# Fitting a minibinder to a Moraxella Fis-like protein, one substitution at a time

The chemical problem at this site was how to cover a partly greasy helical surface while satisfying the polar groups around it. The target, a putative Fis-like DNA-binding protein from Moraxella, presented aliphatic and aromatic side chains flanked by glutamates and a loop rich in hydrogen-bonding groups.

Target sequence: MMTPTPPIQETTPLHDEVKKAVESYLMHLNGENTTSMYEIFLHEFEKPLLVAVMKHTRNNQSKAAQMLGLNRGTLRTKLKTHGLL

The binder was a 79-residue miniprotein that met this surface with its first and second helices.

Starting design: SAAQAARREQVLDMAFLARTLARQADKDIRRAEREGRSEASVQRLRNPRRGFLAEMRRSIRAAGQGDPFADRVVATLPQ

Computed backbone of the complex, before any changes:
């Protein structure tokens, strides 16, 4: 008999899913060259962060930069890169 | 149900990561092609891409635990 009061179902934390996927990918590469992986992950995760913060600040770049810990010029460059300017 | 919603969220996270890393593999392949690397050398990048995606499809289906949602998500993955 194995049905106690069901707990809130636990999912694998996002950290573990990222780690497992990358480890699997690197294992399949088996030493073949890969470059710029940081850039592709940065792009994929950075965009929703910027969208959310810009929405919260009602597009106030100075406030968003302060919240993100970026100087304003860096923030503007990132916003341009993601097509948010 | 809450359990089903949690499983579906995990399946979507896994698919996102599979697509992200497939794009990384495509980047590496296109770079090798632009550099004029041999077809054998390019194939050594294509084979890992294929193997990784096969493993991710299996892993996503397993995480789905028979939920047809997982099969629909797998169908959206590259190749």
């Amino acid at each position: 008999m194995m049905t106690p009061t069901p707990p809130i179902q636990e999912t694998t934390p996002l950290h573990d899913e990222v780690k497992k996927a990358v480890e699997s990918y690197l294992m399949h590469l088996n030493g073949e060259n890969t470059t710029s992986m940081y850039e592709i992950f940065l792009h994929e995760f950075e965009k929703p962060l910027l969208v959310a913060v810009m929405k919260h600040t009602r597009n106030n770049q100075s406030k968003a930069a302060q919240m993100l810990g970026l100087n304003r010029g860096t923030l503007r460059t990132k916003l341009k890169t993601h097509g948010l300017l | 149900s809450a359990a089903q919603a949690a499983r579906r969220e995990q399946v979507l996270d896994m698919a996102f990561l599979a697509r992200t890393l497939a794009r990384q593999a495509d980047k590496d392949i296109r770079r090798a092609e632009r550099e004029g690397r041999s077809e054998a050398s390019v194939q050594r990048l294509r084979n890992p891409r294929r193997g990784f995606l096969a493993e991710m499809r299996r892993s996503i289906r397993a995480a789905g635990q028979g939920d047809p949602f997982a099969d629909r998500v797998v169908a959206t993955l590259p190749q």

Each trial made one substitution in the best design so far and was ranked against it. Every structure and binding outcome here was computed, and nothing was measured.

## Trial 1: A3H

The change was A3H, and the predicted verdict was neutral for binding. Position 3 lay near the start of the binder's first helix, where neither alanine nor histidine made steady contact with the target. Ala3 stayed.

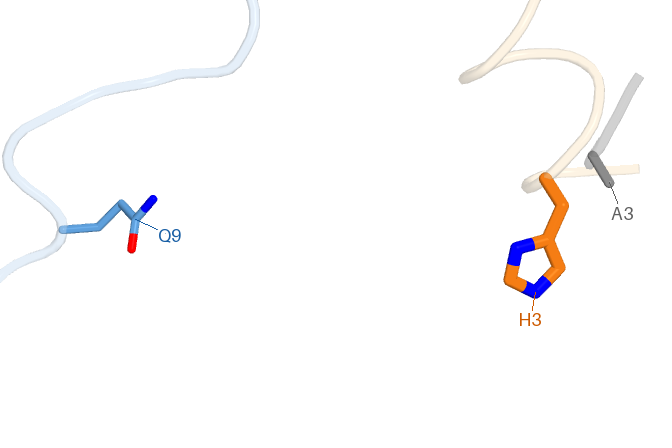
A3H near target Gln9, with the old side chain in gray, the new one in orange and the target in blue. Only one of the repeated predictions is pictured each time, with dashes for its possible hydrogen bonds; the text follows the consensus of the predictions, so the two can differ.

## Trial 2: R31E

Next came R31E, which was predicted to help binding. Arginine and glutamate at this first-helix position both hydrogen-bonded to target Thr35. The gains appeared nearby: binder Arg23 now packed against target Glu44, and binder Lys27 against target Ser36 and Ile40. A negative charge one turn from Lys27 may have eased repulsion along this basic stretch of the binder. Glu31 was carried forward.

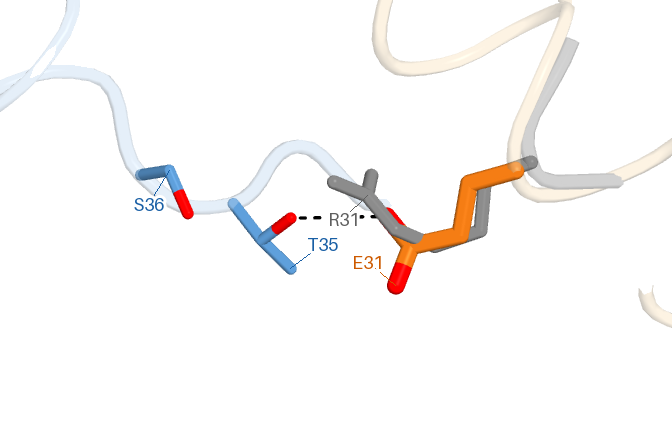
R31E with target Thr35 and Ser36.

## Trial 3: K27L

K27L, applied to this design, yielded a looser predicted binder. Lys27, on the binder's first helix, had rested against target Ser36 and Ile40, whereas the leucine variant could not be placed reliably. Leucine might suit a neighboring isoleucine, but it probably offered too little to the polar loop alongside.

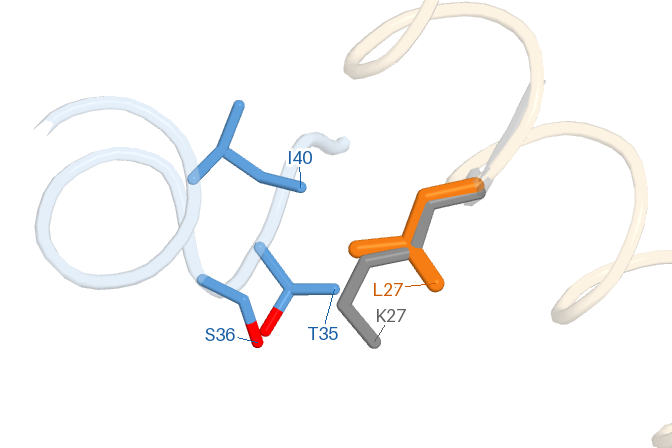
K27L with target Thr35, Ser36 and Ile40.

## Trial 4: P48Q

The P48Q variant was dropped, with far worse predicted binding. Pro48, in the binder's second helix, had sat against target His28 and Leu29. No dependable pose emerged with glutamine, whose longer, polar side chain may have been hard to accommodate where the chains approached closely.

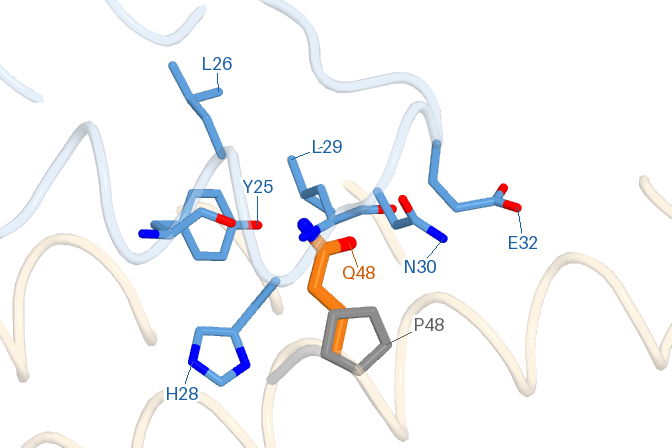
P48Q laid onto the earlier design's pose, near target His28, Leu29, Asn30 and Glu32.

## Trial 5: A25L

For A25L, the computed verdict was strongly destabilizing for binding. Binder Ala25 had put its methyl group against target Tyr25, and the leucine variant had no convincing bound arrangement. The likely explanation was space: alanine let the first helix lie close to the ring, where leucine would have crowded it.

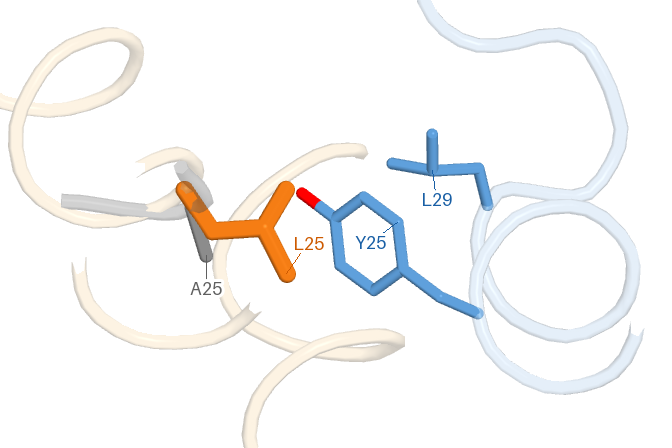
A25L overlaid on the earlier pose, with target Tyr25 and Leu29.

## Trial 6: L17F

As for L17F, it hurt predicted binding badly. Binder Leu17 had reached from the first helix to target Glu17, Val18, Ala21 and Phe45. Phenylalanine kept the position hydrophobic, yet left the binder's placement uncertain. That suggested shape mattered here, with a broad, rigid ring fitting poorly where a branched chain had nestled.

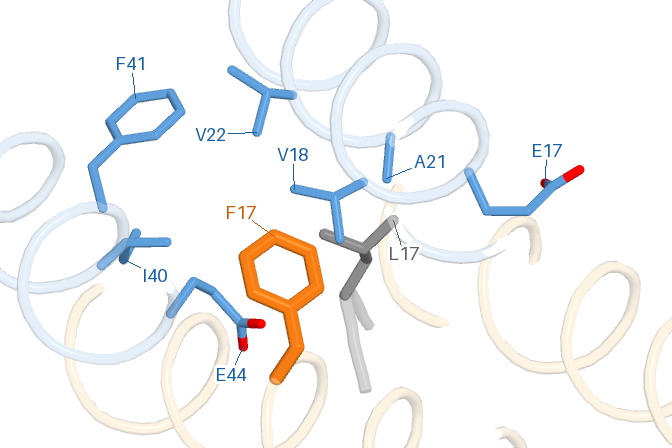
L17F among target residues including Glu17, Val18, Ala21 and Phe41.

## Trial 7: Q10M

Applying Q10M yielded a much looser binder in the prediction. Gln10, early in the binder's first helix, had touched target Thr11 and hydrogen-bonded to target Glu17. Methionine has similar reach but cannot donate that bond. This was a plausible cause, although the variant gave no trustworthy pose to inspect.

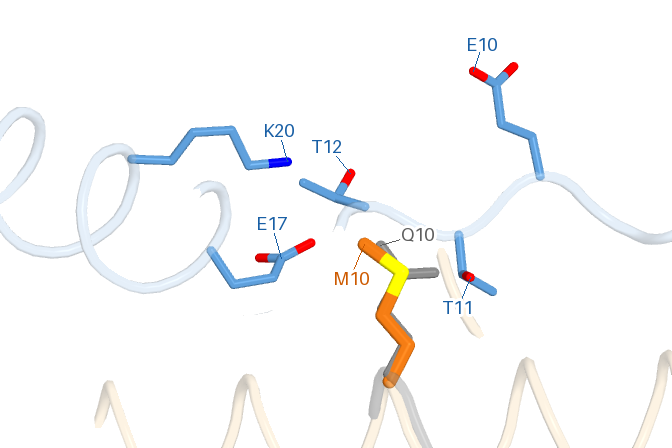
Q10M laid onto the earlier pose, near target Thr11, Thr12 and Glu17.

## Trial 8: T20Y

The T20Y variant was discarded, as it was expected to bind far worse. Binder Thr20 had fitted against target Phe41 and Glu44 from the middle of the first helix. With tyrosine the complex was poorly defined, probably because the large ring needed more room than this spot allowed.

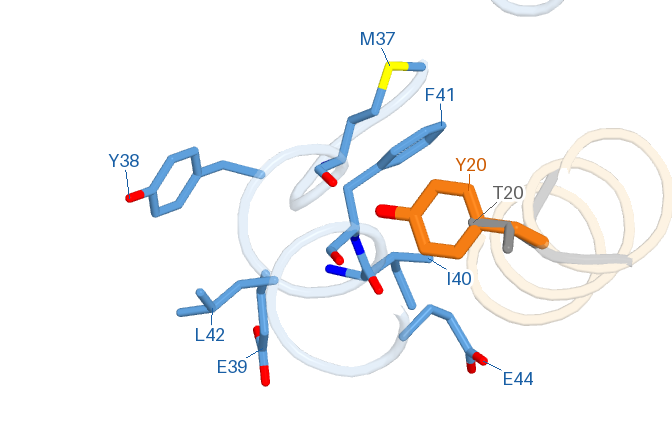
T20Y overlaid on the earlier pose, near target Met37, Ile40, Phe41 and Glu44.

## Trial 9: F52A

The substitution was F52A, and it was modelled as strongly destabilizing for binding. Phe52, on the binder's second helix, had lain across target Ser24, Tyr25 and His28. The alanine variant found no reliable pose, and a methyl group presumably could not replace the surface that the ring had covered.

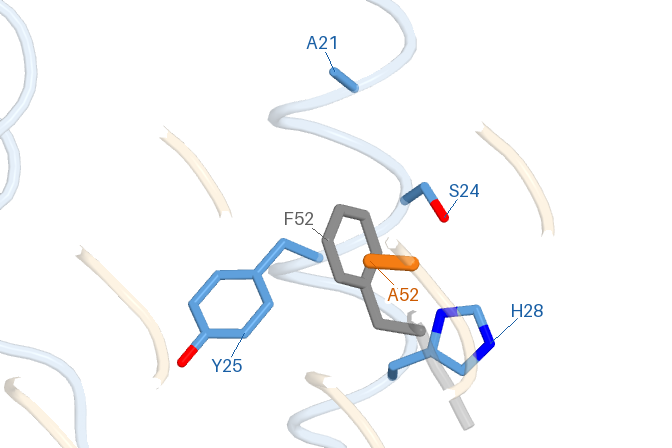
F52A with target Ala21, Ser24, Tyr25 and His28.

## Trial 10: E31K

Then came E31K, which hurt predicted binding. Binder Glu31 had hydrogen-bonded to target Thr35, which lysine only grazed. Binder Arg23 also lost its packing against target Glu44, as did binder Lys27 against target Ser36 and Ile40. With both lysine and arginine ranking below glutamate, charge seemed a likely factor.

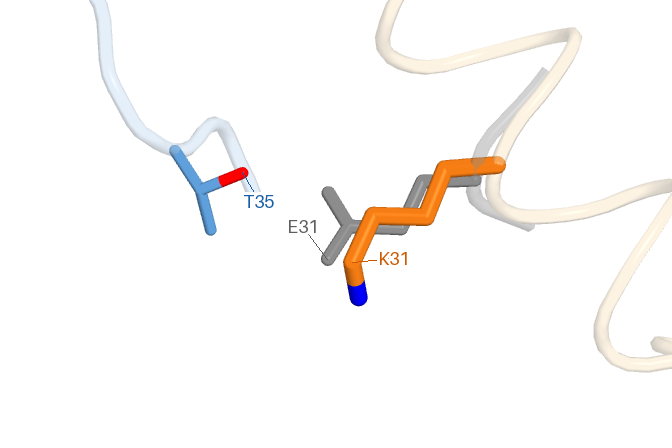
E31K with target Thr35.

## Trial 11: F52L

F52L, introduced into this design, gave much looser predicted binding. The binder's ring had contacted target Ser24, Tyr25 and His28, but no contacts could be assigned with confidence to leucine. Taken with the alanine result, this implied that the position needed a broad aromatic face as well as hydrophobicity.

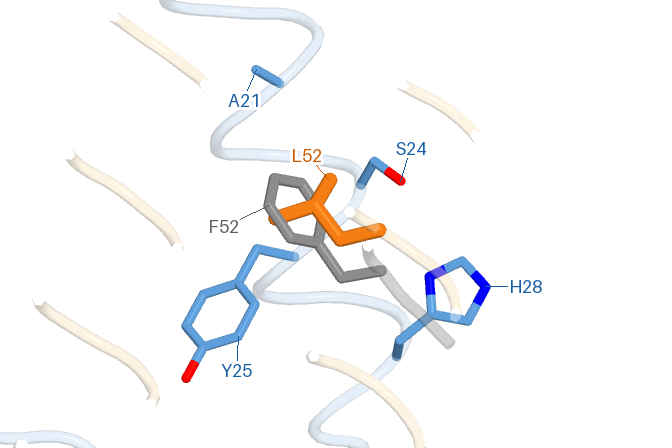
F52L with target Ala21, Ser24, Tyr25 and His28.

## Trial 12: D28N

The D28N variant was one to drop, with far poorer computed binding. Asp28, on the binder's first helix, had packed against target Thr34 and hydrogen-bonded to it and to the Thr35 backbone. Asparagine left the pose unresolved. It is nearly the same size, so losing the charge and swapping an acceptor oxygen for a donor group probably mattered more than fit.

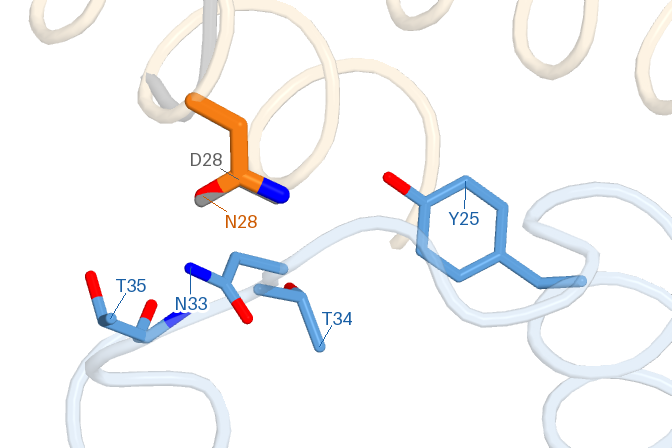
D28N laid onto the earlier pose, with target Tyr25, Asn33, Thr34 and Thr35.

## Trial 13: F16T

With F16T, the predicted verdict was sharply destabilizing for binding. Binder Phe16 had extended from the first helix to target Glu44 and Phe45. The threonine variant could not be positioned with confidence. Its short side chain probably missed the target's ring, and its beta branching may also have disfavored the helix.

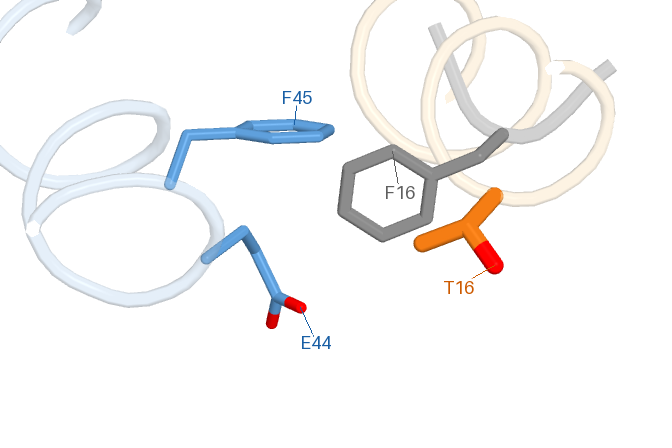
F16T with target Glu44 and Phe45.

## Trial 14: K27H

As for K27H, it helped predicted binding greatly. Histidine kept lysine's packing against target Ser36 and Ile40, and added hydrogen bonds to Thr35, its backbone and Ser36. A compact ring able to donate and accept hydrogen bonds seemed well matched to this loop.

Elsewhere, binder Asp28 gained a hydrogen bond to target Tyr25, the backbone of binder Gly51 bonded to target His28, and binder Met14 met target Glu17. Binder Gln24 lost touch with target Ile40, and binder Glu31 gave up its bond to target Thr35. His27 was carried forward alongside Glu31.

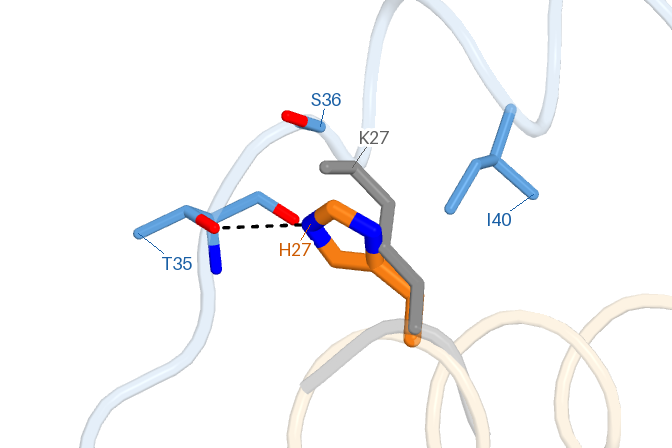
K27H with target Thr35, Ser36 and Ile40.

## Trial 15: A25P

A25P, applied to this design, yielded a far looser predicted binder. Proline still touched target Tyr25, as alanine had, and binder Leu17 and Leu21 even gained packing. However, hydrogen bonds from binder His27 to target Ser36 and from binder Asp28 to target Tyr25 disappeared, along with binder Arg44's packing against target Glu32. Lacking a backbone NH, proline may have distorted the first helix.

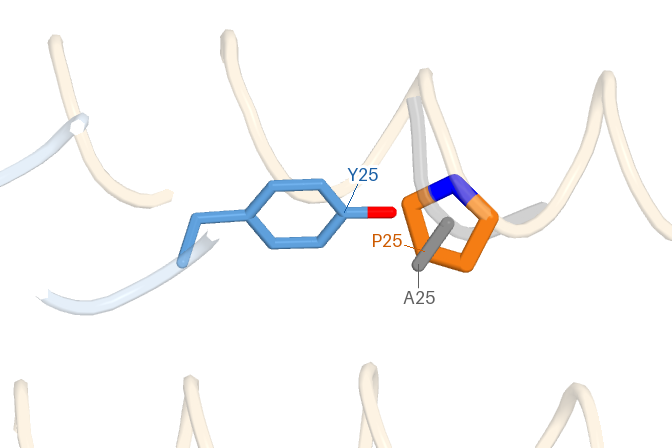
A25P with target Tyr25.

## Trial 16: F52W

The F52W variant was set aside, with worse modelled binding. Tryptophan preserved the packing against target Ser24, Tyr25 and His28, and added a hydrogen bond to Ser24. Yet binder His27 lost its bond to the target's Thr35 backbone, binder Asp28 its bond to target Tyr25, and binder Gly51 its bond to target His28. The bigger ring may have nudged the chains out of alignment.

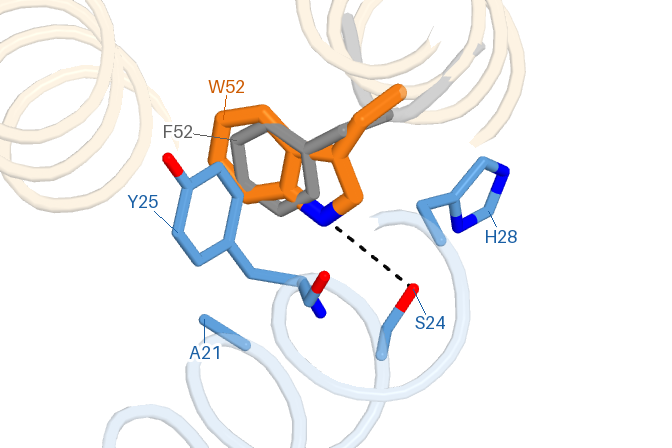
F52W with target Ala21, Ser24, Tyr25 and His28.

## Trial 17: F16Q

The change was F16Q, and the computed verdict was destabilizing for binding. Where binder Phe16 had packed against target Glu44 and Phe45, glutamine merely brushed Glu44. Glutamine is comfortable in helices, so lost aromatic packing was the simplest explanation covering both this variant and threonine.

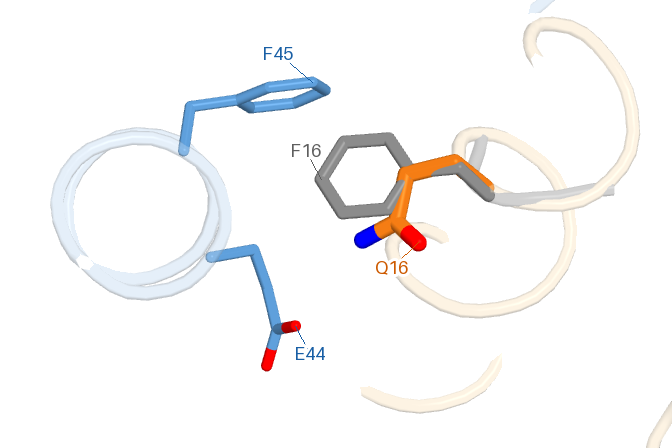
F16Q with target Glu44 and Phe45.

## Trial 18: P48G

Next was P48G, which was predicted to help binding. Proline's packing against target His28 and Leu29 gave way to glancing contact with His28 and Asn30. Meanwhile, binder Leu21 reached target Val22, and binder Ser41 hydrogen-bonded to target Glu32. Removing the side chain may have let the second helix settle better, consistent with glutamine's poor showing. Gly48 was carried forward.

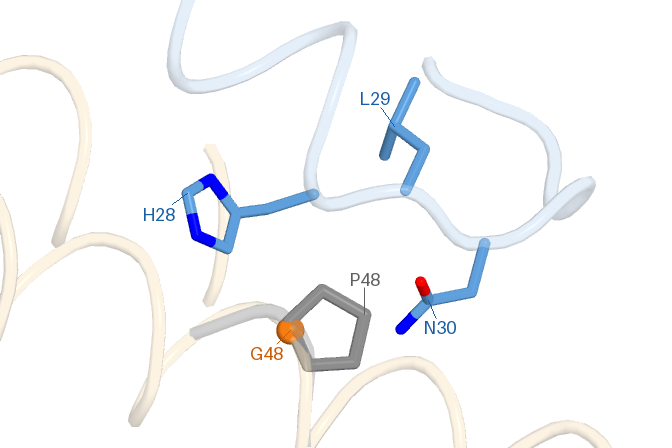
P48G with target His28, Leu29 and Asn30.

## Trial 19: Q24M

Introducing Q24M yielded much looser predicted binding. Gln24, on the binder's first helix, had packed against target Tyr25 and Met37 while hydrogen-bonding to Thr34 and the Thr35 backbone. Methionine extended the packing to target Ile40 but lost those bonds, and binder His27 also let go of that backbone. New contacts from binder Leu17 to target Phe41 and from the binder's Ala25 backbone to target Tyr25 apparently could not compensate.

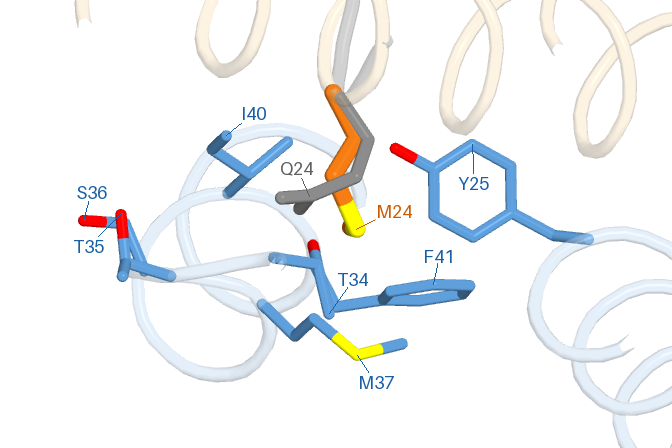
Q24M among target residues including Tyr25, Thr34, Thr35, Met37 and Ile40.

## The resulting design

The best design overall was K27H/R31E/P48G. It had a confidently modelled interface and ranked far above the start in predicted binding.

Final sequence: SAAQAARREQVLDMAFLARTLARQADHDIREAEREGRSEASVQRLRNGRRGFLAEMRRSIRAAGQGDPFADRVVATLPQ

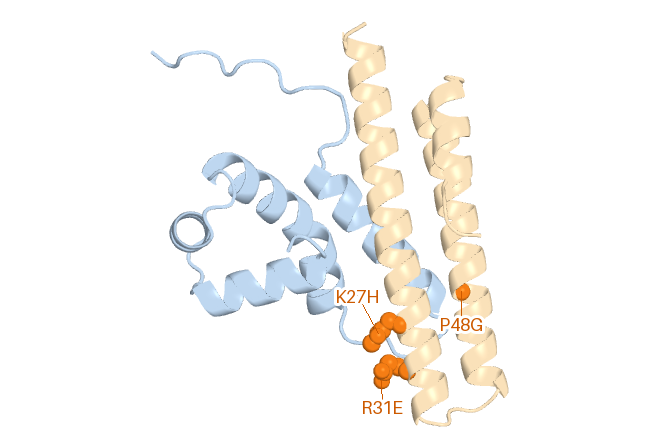
The whole final complex, with the target in pale blue, the binder in pale orange and the K27H/R31E/P48G substitutions as orange spheres.

## What this target wants from a binder

The predictions favored a closely fitted hydrophobic center. On the binder's first helix, that meant an aromatic ring at 16 against target Phe45, leucine at 17 against target Val18 and Ala21, compact threonine at 20 beside target Phe41, and alanine at 25 against target Tyr25. Binder Leu21 shared this patch but was never varied. On the second helix, phenylalanine at 52 outranked both smaller and larger replacements, and glycine did best of the residues tried at 48.

Around that center, the predictions favored specific polar partners. Binder Gln24, His27 and Asp28 supplied an amide, an imidazole and a carboxylate to the target loop from Thr34 to Ser36, while binder Gln10 bonded to target Glu17. At binder position 31, glutamate outranked the basic residues, although that comparison was made only with Lys27 present. Binder Arg23 and Arg44 formed salt bridges with target Glu44 and Glu32, respectively, but their contributions went untested.

The changes to avoid in the binder, by these predictions, were extra bulk at 17, 20, 25 or 48, proline at 25, loss of the ring at 16 or 52, an amide in place of Asp28, and hydrophobic replacements at 10, 24 or 27. Several variants gained a local contact yet ranked lower while losing hydrogen bonds elsewhere, so a substitution was best judged across the whole interface.